Client: What surface does this minibinder cover on its target, a YlmC/YmxH family sporulation protein from Orenia metallireducens?

Consultant: It covers the target's N-terminal helix and C-terminal strands, using its own second and third helices. All structures and binding outcomes here come from computation, not measurement.

Client: The target sequence is: MHPRDEKLLELLMILQKKGDVCVTVISGVECCKYTGVIDQIFDDCYLVLDSGKGVKIYVPIDCIYKIIYYIDDHQLCIFERN

The starting binder is: DKKKEFKELVQQMQELLRQAKEVKEKDKEKFKEIMDQAIKVFVKIMDLIEEVDKSDPEYSALKDIFQDIVQNGFSKLNSEYFDIFDEN

Computed backbone of the complex, before any changes:
Amino acid sequence: MHPRDEKLLELLMILQKKGDVCVTVISGVECCKYTGVIDQIFDDCYLVLDSGKGVKIYVPIDCIYKIIYYIDDHQLCIFERN
Amino acid sequence: DKKKEFKELVQQMQELLRQAKEVKEKDKEKFKEIMDQAIKVFVKIMDLIEEVDKSDPEYSALKDIFQDIVQNGFSKLNSEYFDIFDEN
Repeated sequence: MHPRDEKLLELLMILQKKGDVCVTVISGVECCKYTGVIDQIFDDCYLVLDSGKGVKIYVPIDCIYKIIYYIDDHQLCIFERN
Repeated sequence: DKKKEFKELVQQMQELLRQAKEVKEKDKEKFKEIMDQAIKVFVKIMDLIEEVDKSDPEYSALKDIFQDIVQNGFSKLNSEYFDIFDEN
């Protein structure tokens, strides 16, 4: 696993362990935005988001470009690639 | 008092970010150490602000302060920190 992806996995594990962390994840090109509560890390390769209504989104960690954390009406960018 | 603890964590974060800016061009290993600490403080602030009573009139102000620290400091430095691990 690439060292950047290992470091991002570490951050995501901290957030997953915390629980109930709602994020928007931007993957690949800008048209791929996913919003949900961090549910689990699958196979150390995928961030699983619970988008509601029983729908789960699998986002490859090595494709994550930006993560925006939500506290009610506030948005905080907590991770971004250059 | 959760509000007192919040202010202490904010002060700690601000000092870590100041130190990180000072060393990022001079000492890559020290920068990594500081940013690992900043991430831990960031998570502590997340935990604390979620425990604050949402009916408290100061709740929105605490979120504004947290958002400001992240947007005007932590976010850029954290991005630069992760870039260190993006080697060929």

Each mutant is compared with the parent sequence, the best binder so far. Tell me if Glu50 to Tyr with Val70 to Leu compromises binding.

Consultant: No, predicted binding is intact, and the parent sequence stays. Tyr50 gives up the glutamate's salt bridge to target Lys18 and hydrogen bond to target Tyr69, only grazing the latter. Leu70 rests on target Leu76, as valine does. New packing by binder Phe42 and Val43 may offset the losses.

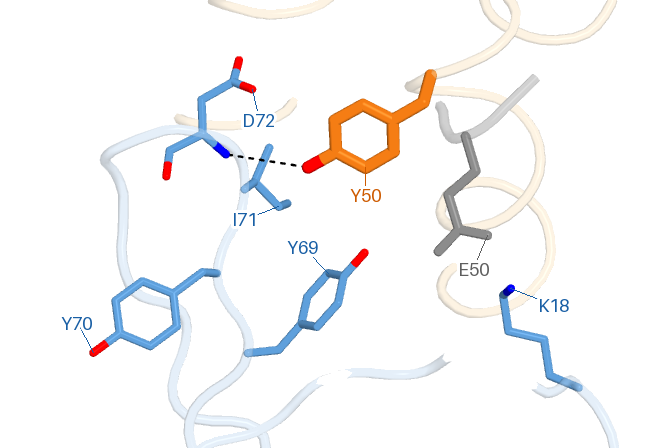
Glu50 to Tyr near target Lys18 and Tyr69, with the old side chain gray, the new one orange and target residues blue. Only one of the repeated predictions is pictured each time, with dashes for its possible hydrogen bonds; only those that persist from model to model count as bonds in the text.

Client: Should I expect Asp64 to Glu with Phe74 to Leu to leave binding intact, or change it?

Consultant: Change it, for the worse, in the prediction. The longer Glu64 loses aspartate's hydrogen bond to target His74. Neither residue at binder position 74 steadily touches the target, so any effect there is probably indirect.

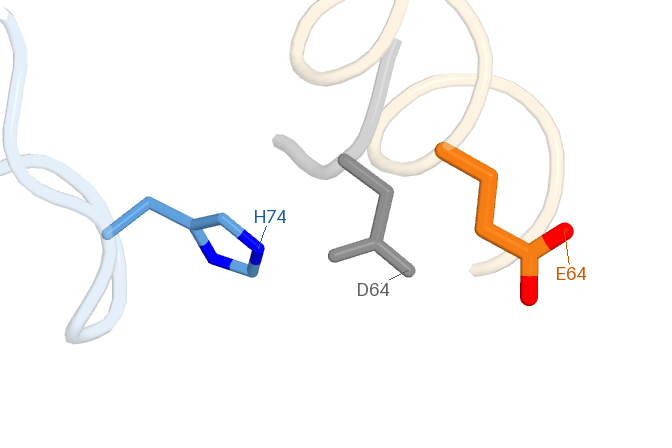
Asp64 to Glu beside target His74.

Client: Is Asp64 to Asn with Asp86 to Glu an upgrade or a downgrade?

Consultant: Neither; a predicted sideways move, so it isn't kept. Asn64, similar in size to aspartate, preserves the hydrogen bond to target His74. Asp86 lies against target His2, whereas Glu86 hydrogen-bonds to it through the backbone and reaches target Arg4 for a salt bridge. Binder Gln67, though, loses a hydrogen bond to the target's backbone.

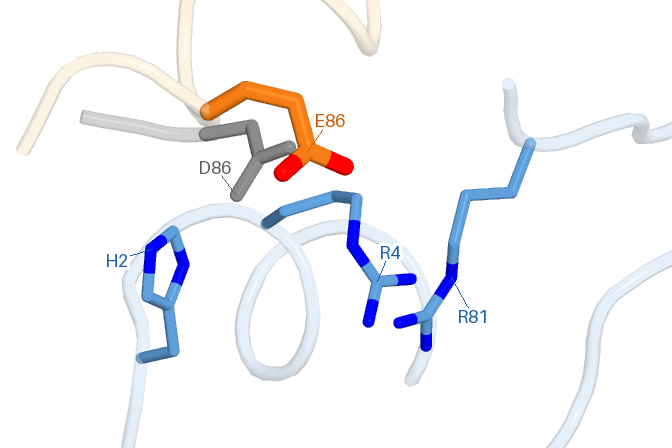
Asp86 to Glu with target His2, Arg4 and Arg81.

Client: Good or bad for binding: Gln67 to Ile with Gln71 to His?

Consultant: Good, by prediction, and this becomes the parent sequence. In the third helix, Ile67 trades contact with target Leu76 and a backbone hydrogen bond to target Gln75 for contact with target Ile71, while staying against target His74. Binder His71 now covers Leu76, where glutamine only brushes Gln75. Together they probably shield these greasy strand residues better.

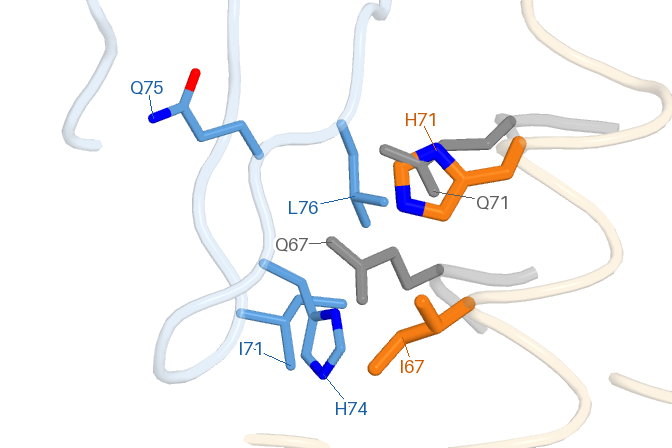
Gln67 to Ile and Gln71 to His against target Ile71, His74, Gln75 and Leu76.

Client: Tell me if Asp64 to Asn with Phe82 to Trp compromises binding.

Consultant: It doesn't; it strengthens predicted binding, and both carry forward. Trp82 fills phenylalanine's place among target Lys7, Leu8, Leu11 and Phe79, and adds a hydrogen bond to the backbone of target Ile78, something a phenyl ring cannot donate. Position 64 now makes no lasting contact either way, so tryptophan is the likelier cause, though it isn't tested alone.

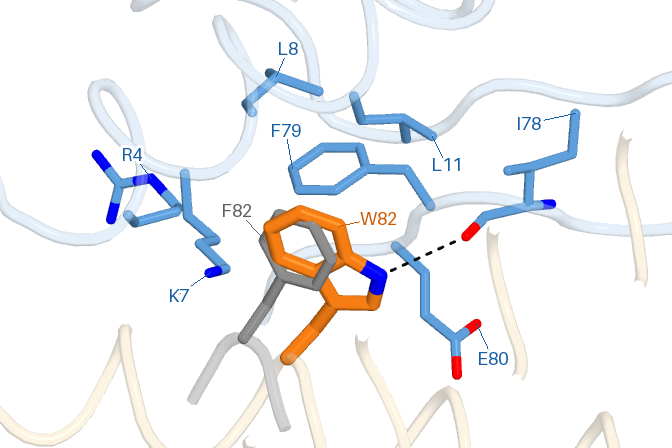
Phe82 to Trp among target Lys7, Leu8, Leu11, Ile78 and Phe79.

Client: Would Ile49 to Leu with Asn78 to Gln leave binding intact, or change it?

Consultant: Change it, much for the worse, as modelled. Leu49 meets target Ile71 just as isoleucine does. Asn78 hydrogen-bonds to the backbone of target Ile78, while the longer Gln78 bonds to the backbone of the flanking Cys77 and Phe79. That may shift the helix along the strand, since binder Ser79 loses its bond to target Glu80.

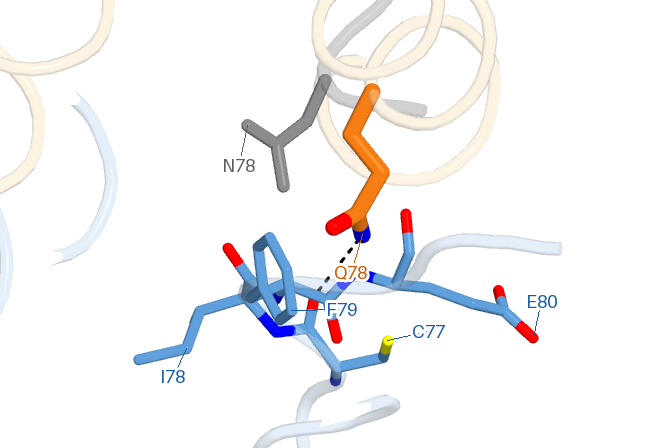
Asn78 to Gln along target Cys77, Ile78, Phe79 and Glu80.

Client: Upgrade or downgrade: Glu5 to Gln, Met46 to Leu and Phe74 to Tyr?

Consultant: A large predicted downgrade. Met46, in the second helix, spans target Lys18, Val21 and Tyr69, but the shorter, branched leucine reaches only Tyr69. Position 5 stays off the interface, and either ring at 74 merely skims target Cys77. Methionine's lost reach is the most visible suspect.

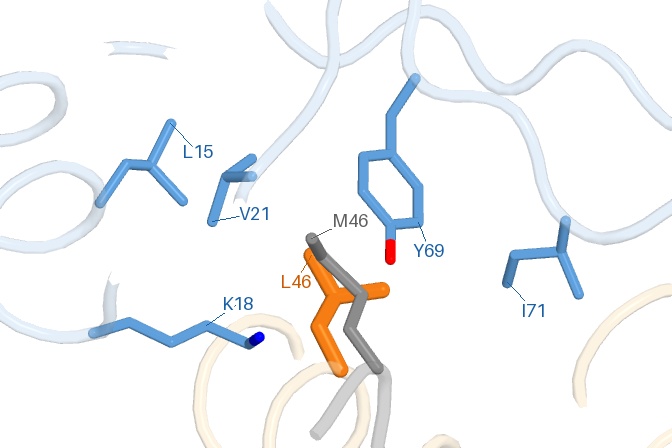
Met46 to Leu near target Lys18, Val21 and Tyr69.

Client: Are Met46 to Leu, Tyr59 to Val and Asn78 to Gln together good or bad?

Consultant: Bad, the prediction says. Leu46 retains target Lys18 and Tyr69 but misses Val21. Valine cannot make Tyr59's hydrogen bond to target Asp72 and loses touch with it. Gln78 again forgoes the bond to target Ile78, taking the Phe79 backbone instead. Any of these could contribute.

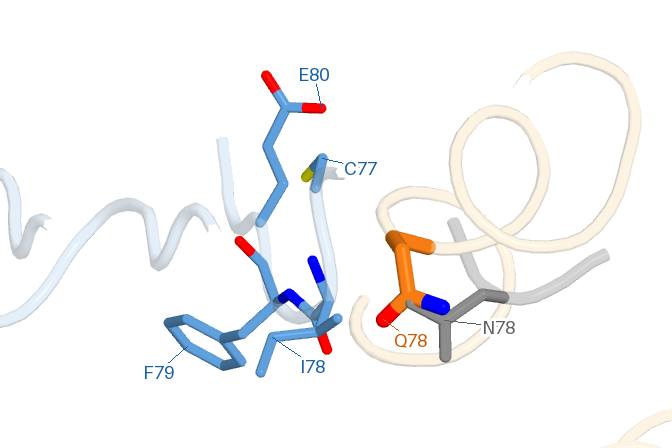
Asn78 to Gln beside target Cys77, Ile78 and Phe79.

Client: Tell me if Phe74 to Tyr with Ser75 to Asn compromises binding.

Consultant: Yes, predicted binding is compromised. Tyr74 only grazes target Cys77, like phenylalanine, and Asn75 does likewise where serine has no firm contact. Salt bridges to target Lys18 and Asp72 disappear elsewhere, but the local contacts don't explain why.

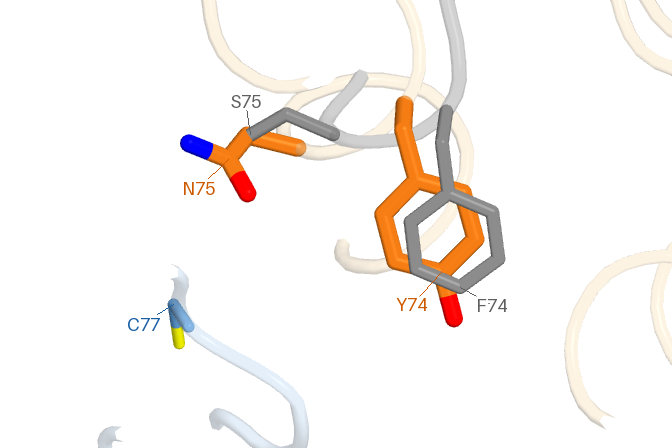
Phe74 to Tyr and Ser75 to Asn near target Cys77.

Client: Should I expect Asp36 to Ile, Lys40 to Val and Lys63 to Asn to change binding?

Consultant: Yes, expect a change far for the worse. Ile36 swaps a salt bridge with target Lys7 for contact with target Leu11. Val40 keeps lysine's contact with target Ile14. Asn63 abandons both target Ile71 and the salt bridge to Asp72, hardly reaching target His74. Uncovering Ile71 and losing Lys7's partner are both plausible costs.

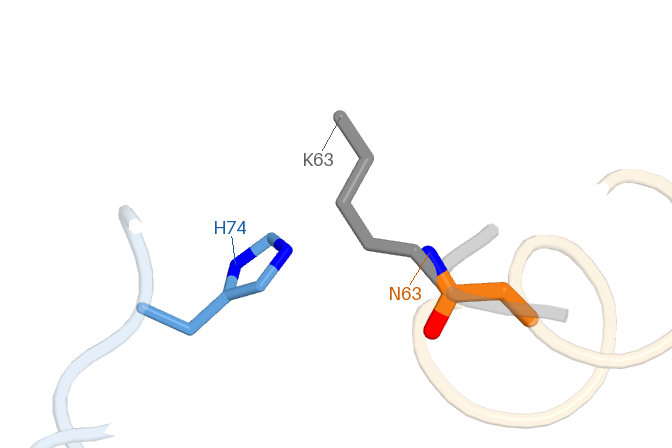
Lys63 to Asn near target His74, with the old binder laid onto the new pose.

Client: Is the mutant with Glu50 to Arg, Lys63 to Ile and Asp86 to Glu an upgrade or a downgrade?

Consultant: A predicted upgrade, and the new parent sequence. Position 50 leaves target Lys18 and Tyr69, as arginine reaches a target loop and hydrogen-bonds to the backbone of Gly19 and Asp20. Ile63 drops the salt bridge to target Asp72 but keeps a nonpolar surface against target Ile71. Glu86 gives up a backbone bond to target Asn82 and pairs with both Arg4 and Arg81, where aspartate pairs only with Arg4. The credit can't be divided.

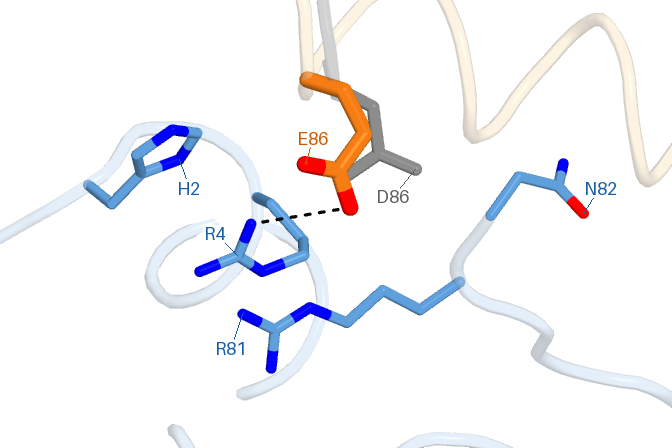
Asp86 to Glu with target Arg4, Arg81 and Asn82.

Client: Good or bad for binding: Arg50 back to Glu, with Asn78 to Gln?

Consultant: Very bad, as computed. Glu50 regains the salt bridge to target Lys18 but releases the loop. Gln78 again bonds to the backbone on either side of target Ile78. Glutamine touches more of the strand than asparagine, yet every mutant carrying it declines, suggesting that placement matters more than extent.

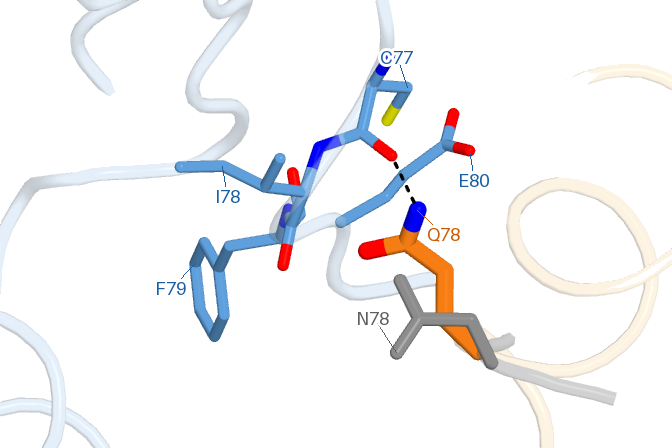
Asn78 to Gln against target Cys77, Ile78, Phe79 and Glu80.

Client: Tell me if Lys3 to Leu, Glu25 to Asp and Lys40 to His compromise binding.

Consultant: Yes, severely, in the prediction. Positions 3 and 25, in the first helix, stay clear of the target. His40 leans on target Ile14, which lysine now scarcely meets. Meanwhile binder Ile39, Phe42 and Met46 lose contacts with the target's strands, so the second helix may be displaced.

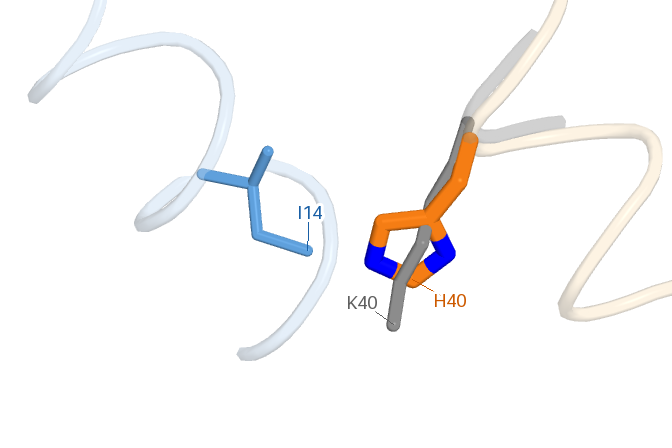
Lys40 to His beside target Ile14.

Client: Would Asp36 to Tyr, Phe66 to Met and Glu86 to Asp leave binding intact, or change it?

Consultant: Change it, for the worse, as modelled. Tyr36 lies along target Lys7 without pairing with its charge. Phe66 covers target Ile71 and Leu76, while the slimmer methionine only brushes Leu76. Asp86 holds target Arg4 but falls short of Arg81. Each gives something up.

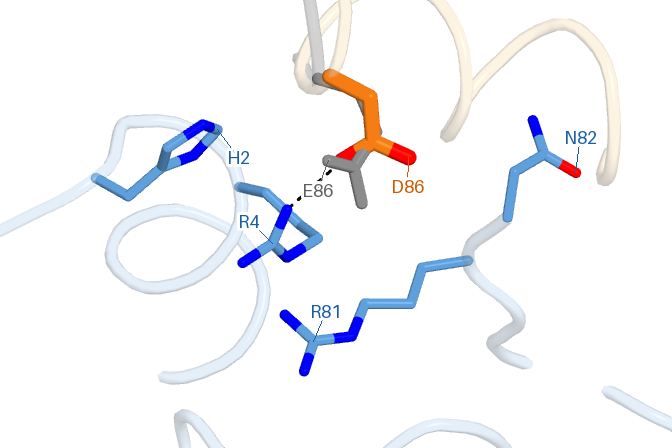
Glu86 to Asp with target Arg4 and Arg81.

Client: Upgrade or downgrade: Asp36 to Tyr with Trp82 to Tyr?

Consultant: A steep predicted downgrade. No reliable bound arrangement emerges, so the new contacts are unknown. The replacements remove the acid facing target Lys7 and the indole bonded to target Ile78. Tyr36 also appears in the previous, milder decline, which casts suspicion on Tyr82 without proving it.

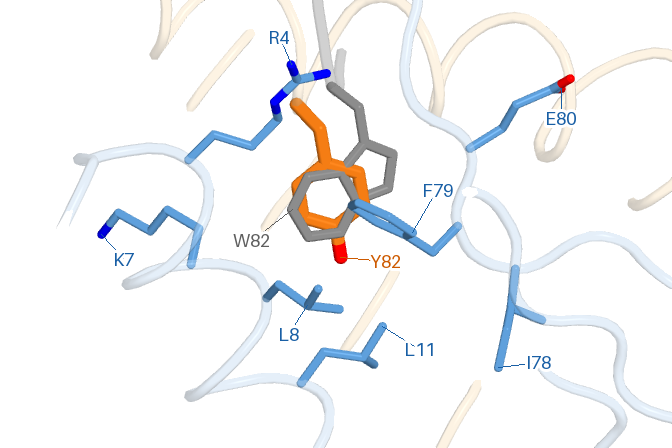
Trp82 to Tyr near target Lys7, Leu8, Leu11, Ile78 and Phe79.

Client: Good or bad for binding: Met46 to Leu with Glu86 to Asp?

Consultant: Predicted to be very bad. In this parent sequence Met46 touches target Tyr69 and Ile71, and leucine again keeps only Tyr69. Asp86 again misses target Arg81. Both shorter side chains seem to lack the necessary reach.

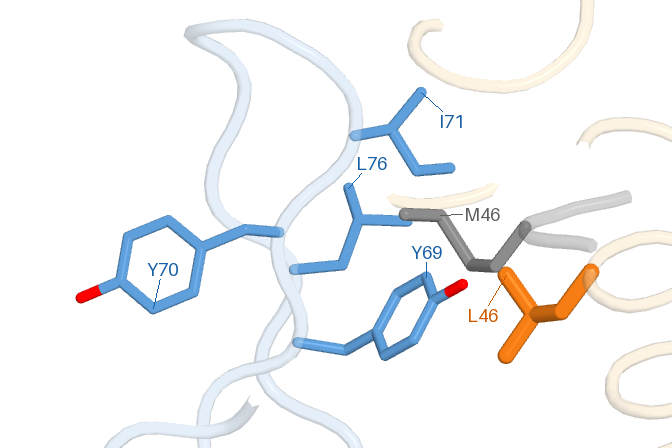
Met46 to Leu near target Tyr69, Ile71 and Leu76.

Client: Tell me if Lys40 to His with Ile63 back to Lys compromises binding.

Consultant: Yes, predicted binding suffers. Lys63 keeps contact with target Ile71 and restores the salt bridge to Asp72, while His40 rests on target Ile14. The same second-helix contacts with the strands vanish as in the earlier His40 mutant, hinting that histidine is involved.

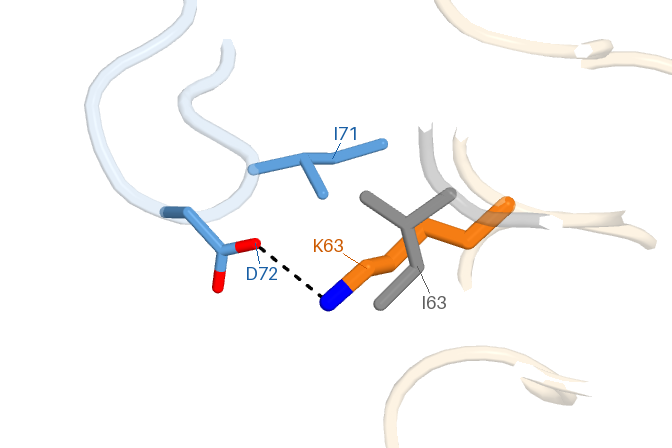
Ile63 to Lys with target Ile71 and Asp72.

Client: Which binder is best overall?

Consultant: The one carrying Arg50, Ile63, Asn64, Ile67, His71, Trp82 and Glu86. Its interface is confidently modelled, and its predicted binding is far better than the starting binder's.

Its sequence is: DKKKEFKELVQQMQELLRQAKEVKEKDKEKFKEIMDQAIKVFVKIMDLIREVDKSDPEYSALINIFIDIVHNGFSKLNSEYWDIFEEN

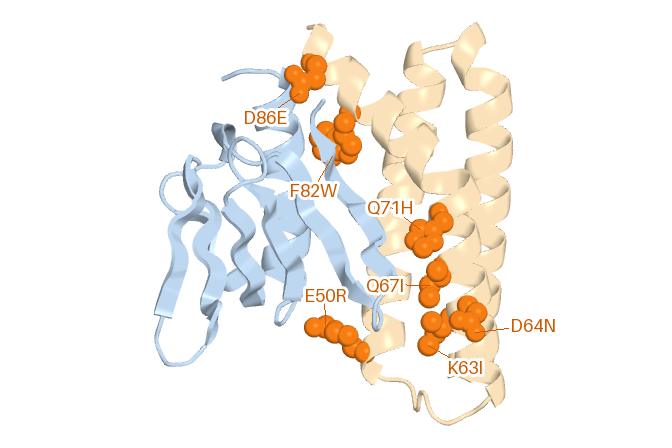
The final complex, with the target pale blue, the binder pale orange and side chains that differ from the start as orange spheres.

Client: So what does this target want from a binder?

Consultant: The predictions favor broad, mostly nonpolar cover over the target's Tyr69, Ile71, Leu76 and Ile78. The binder supplies it with aromatic Phe42 and Phe66, long, flexible Met46, aliphatic Ile39, Ile63, Ile67 and Val70, and the ring of His71. Between the target's helix and strand, they favor a large aromatic that donates a hydrogen bond, Trp82, alongside a short amide, Asn78, both bonding to the backbone of target Ile78.

Around the rim, they favor binder acids facing target bases: Asp36 for Lys7, Asp47 for Lys18 and the longer Glu86 for Arg4 and Arg81. Binder Arg50 suits the target's loop, while a salt bridge to target Asp72 appears dispensable.

The predictions argue against binder Leu46, Gln78, His40, Tyr74 and Tyr82, and against removing the acid at 36 or shortening the one at 86. These replacements always come with others, so the repeated declines with Leu46 and Gln78 are the firmest warnings.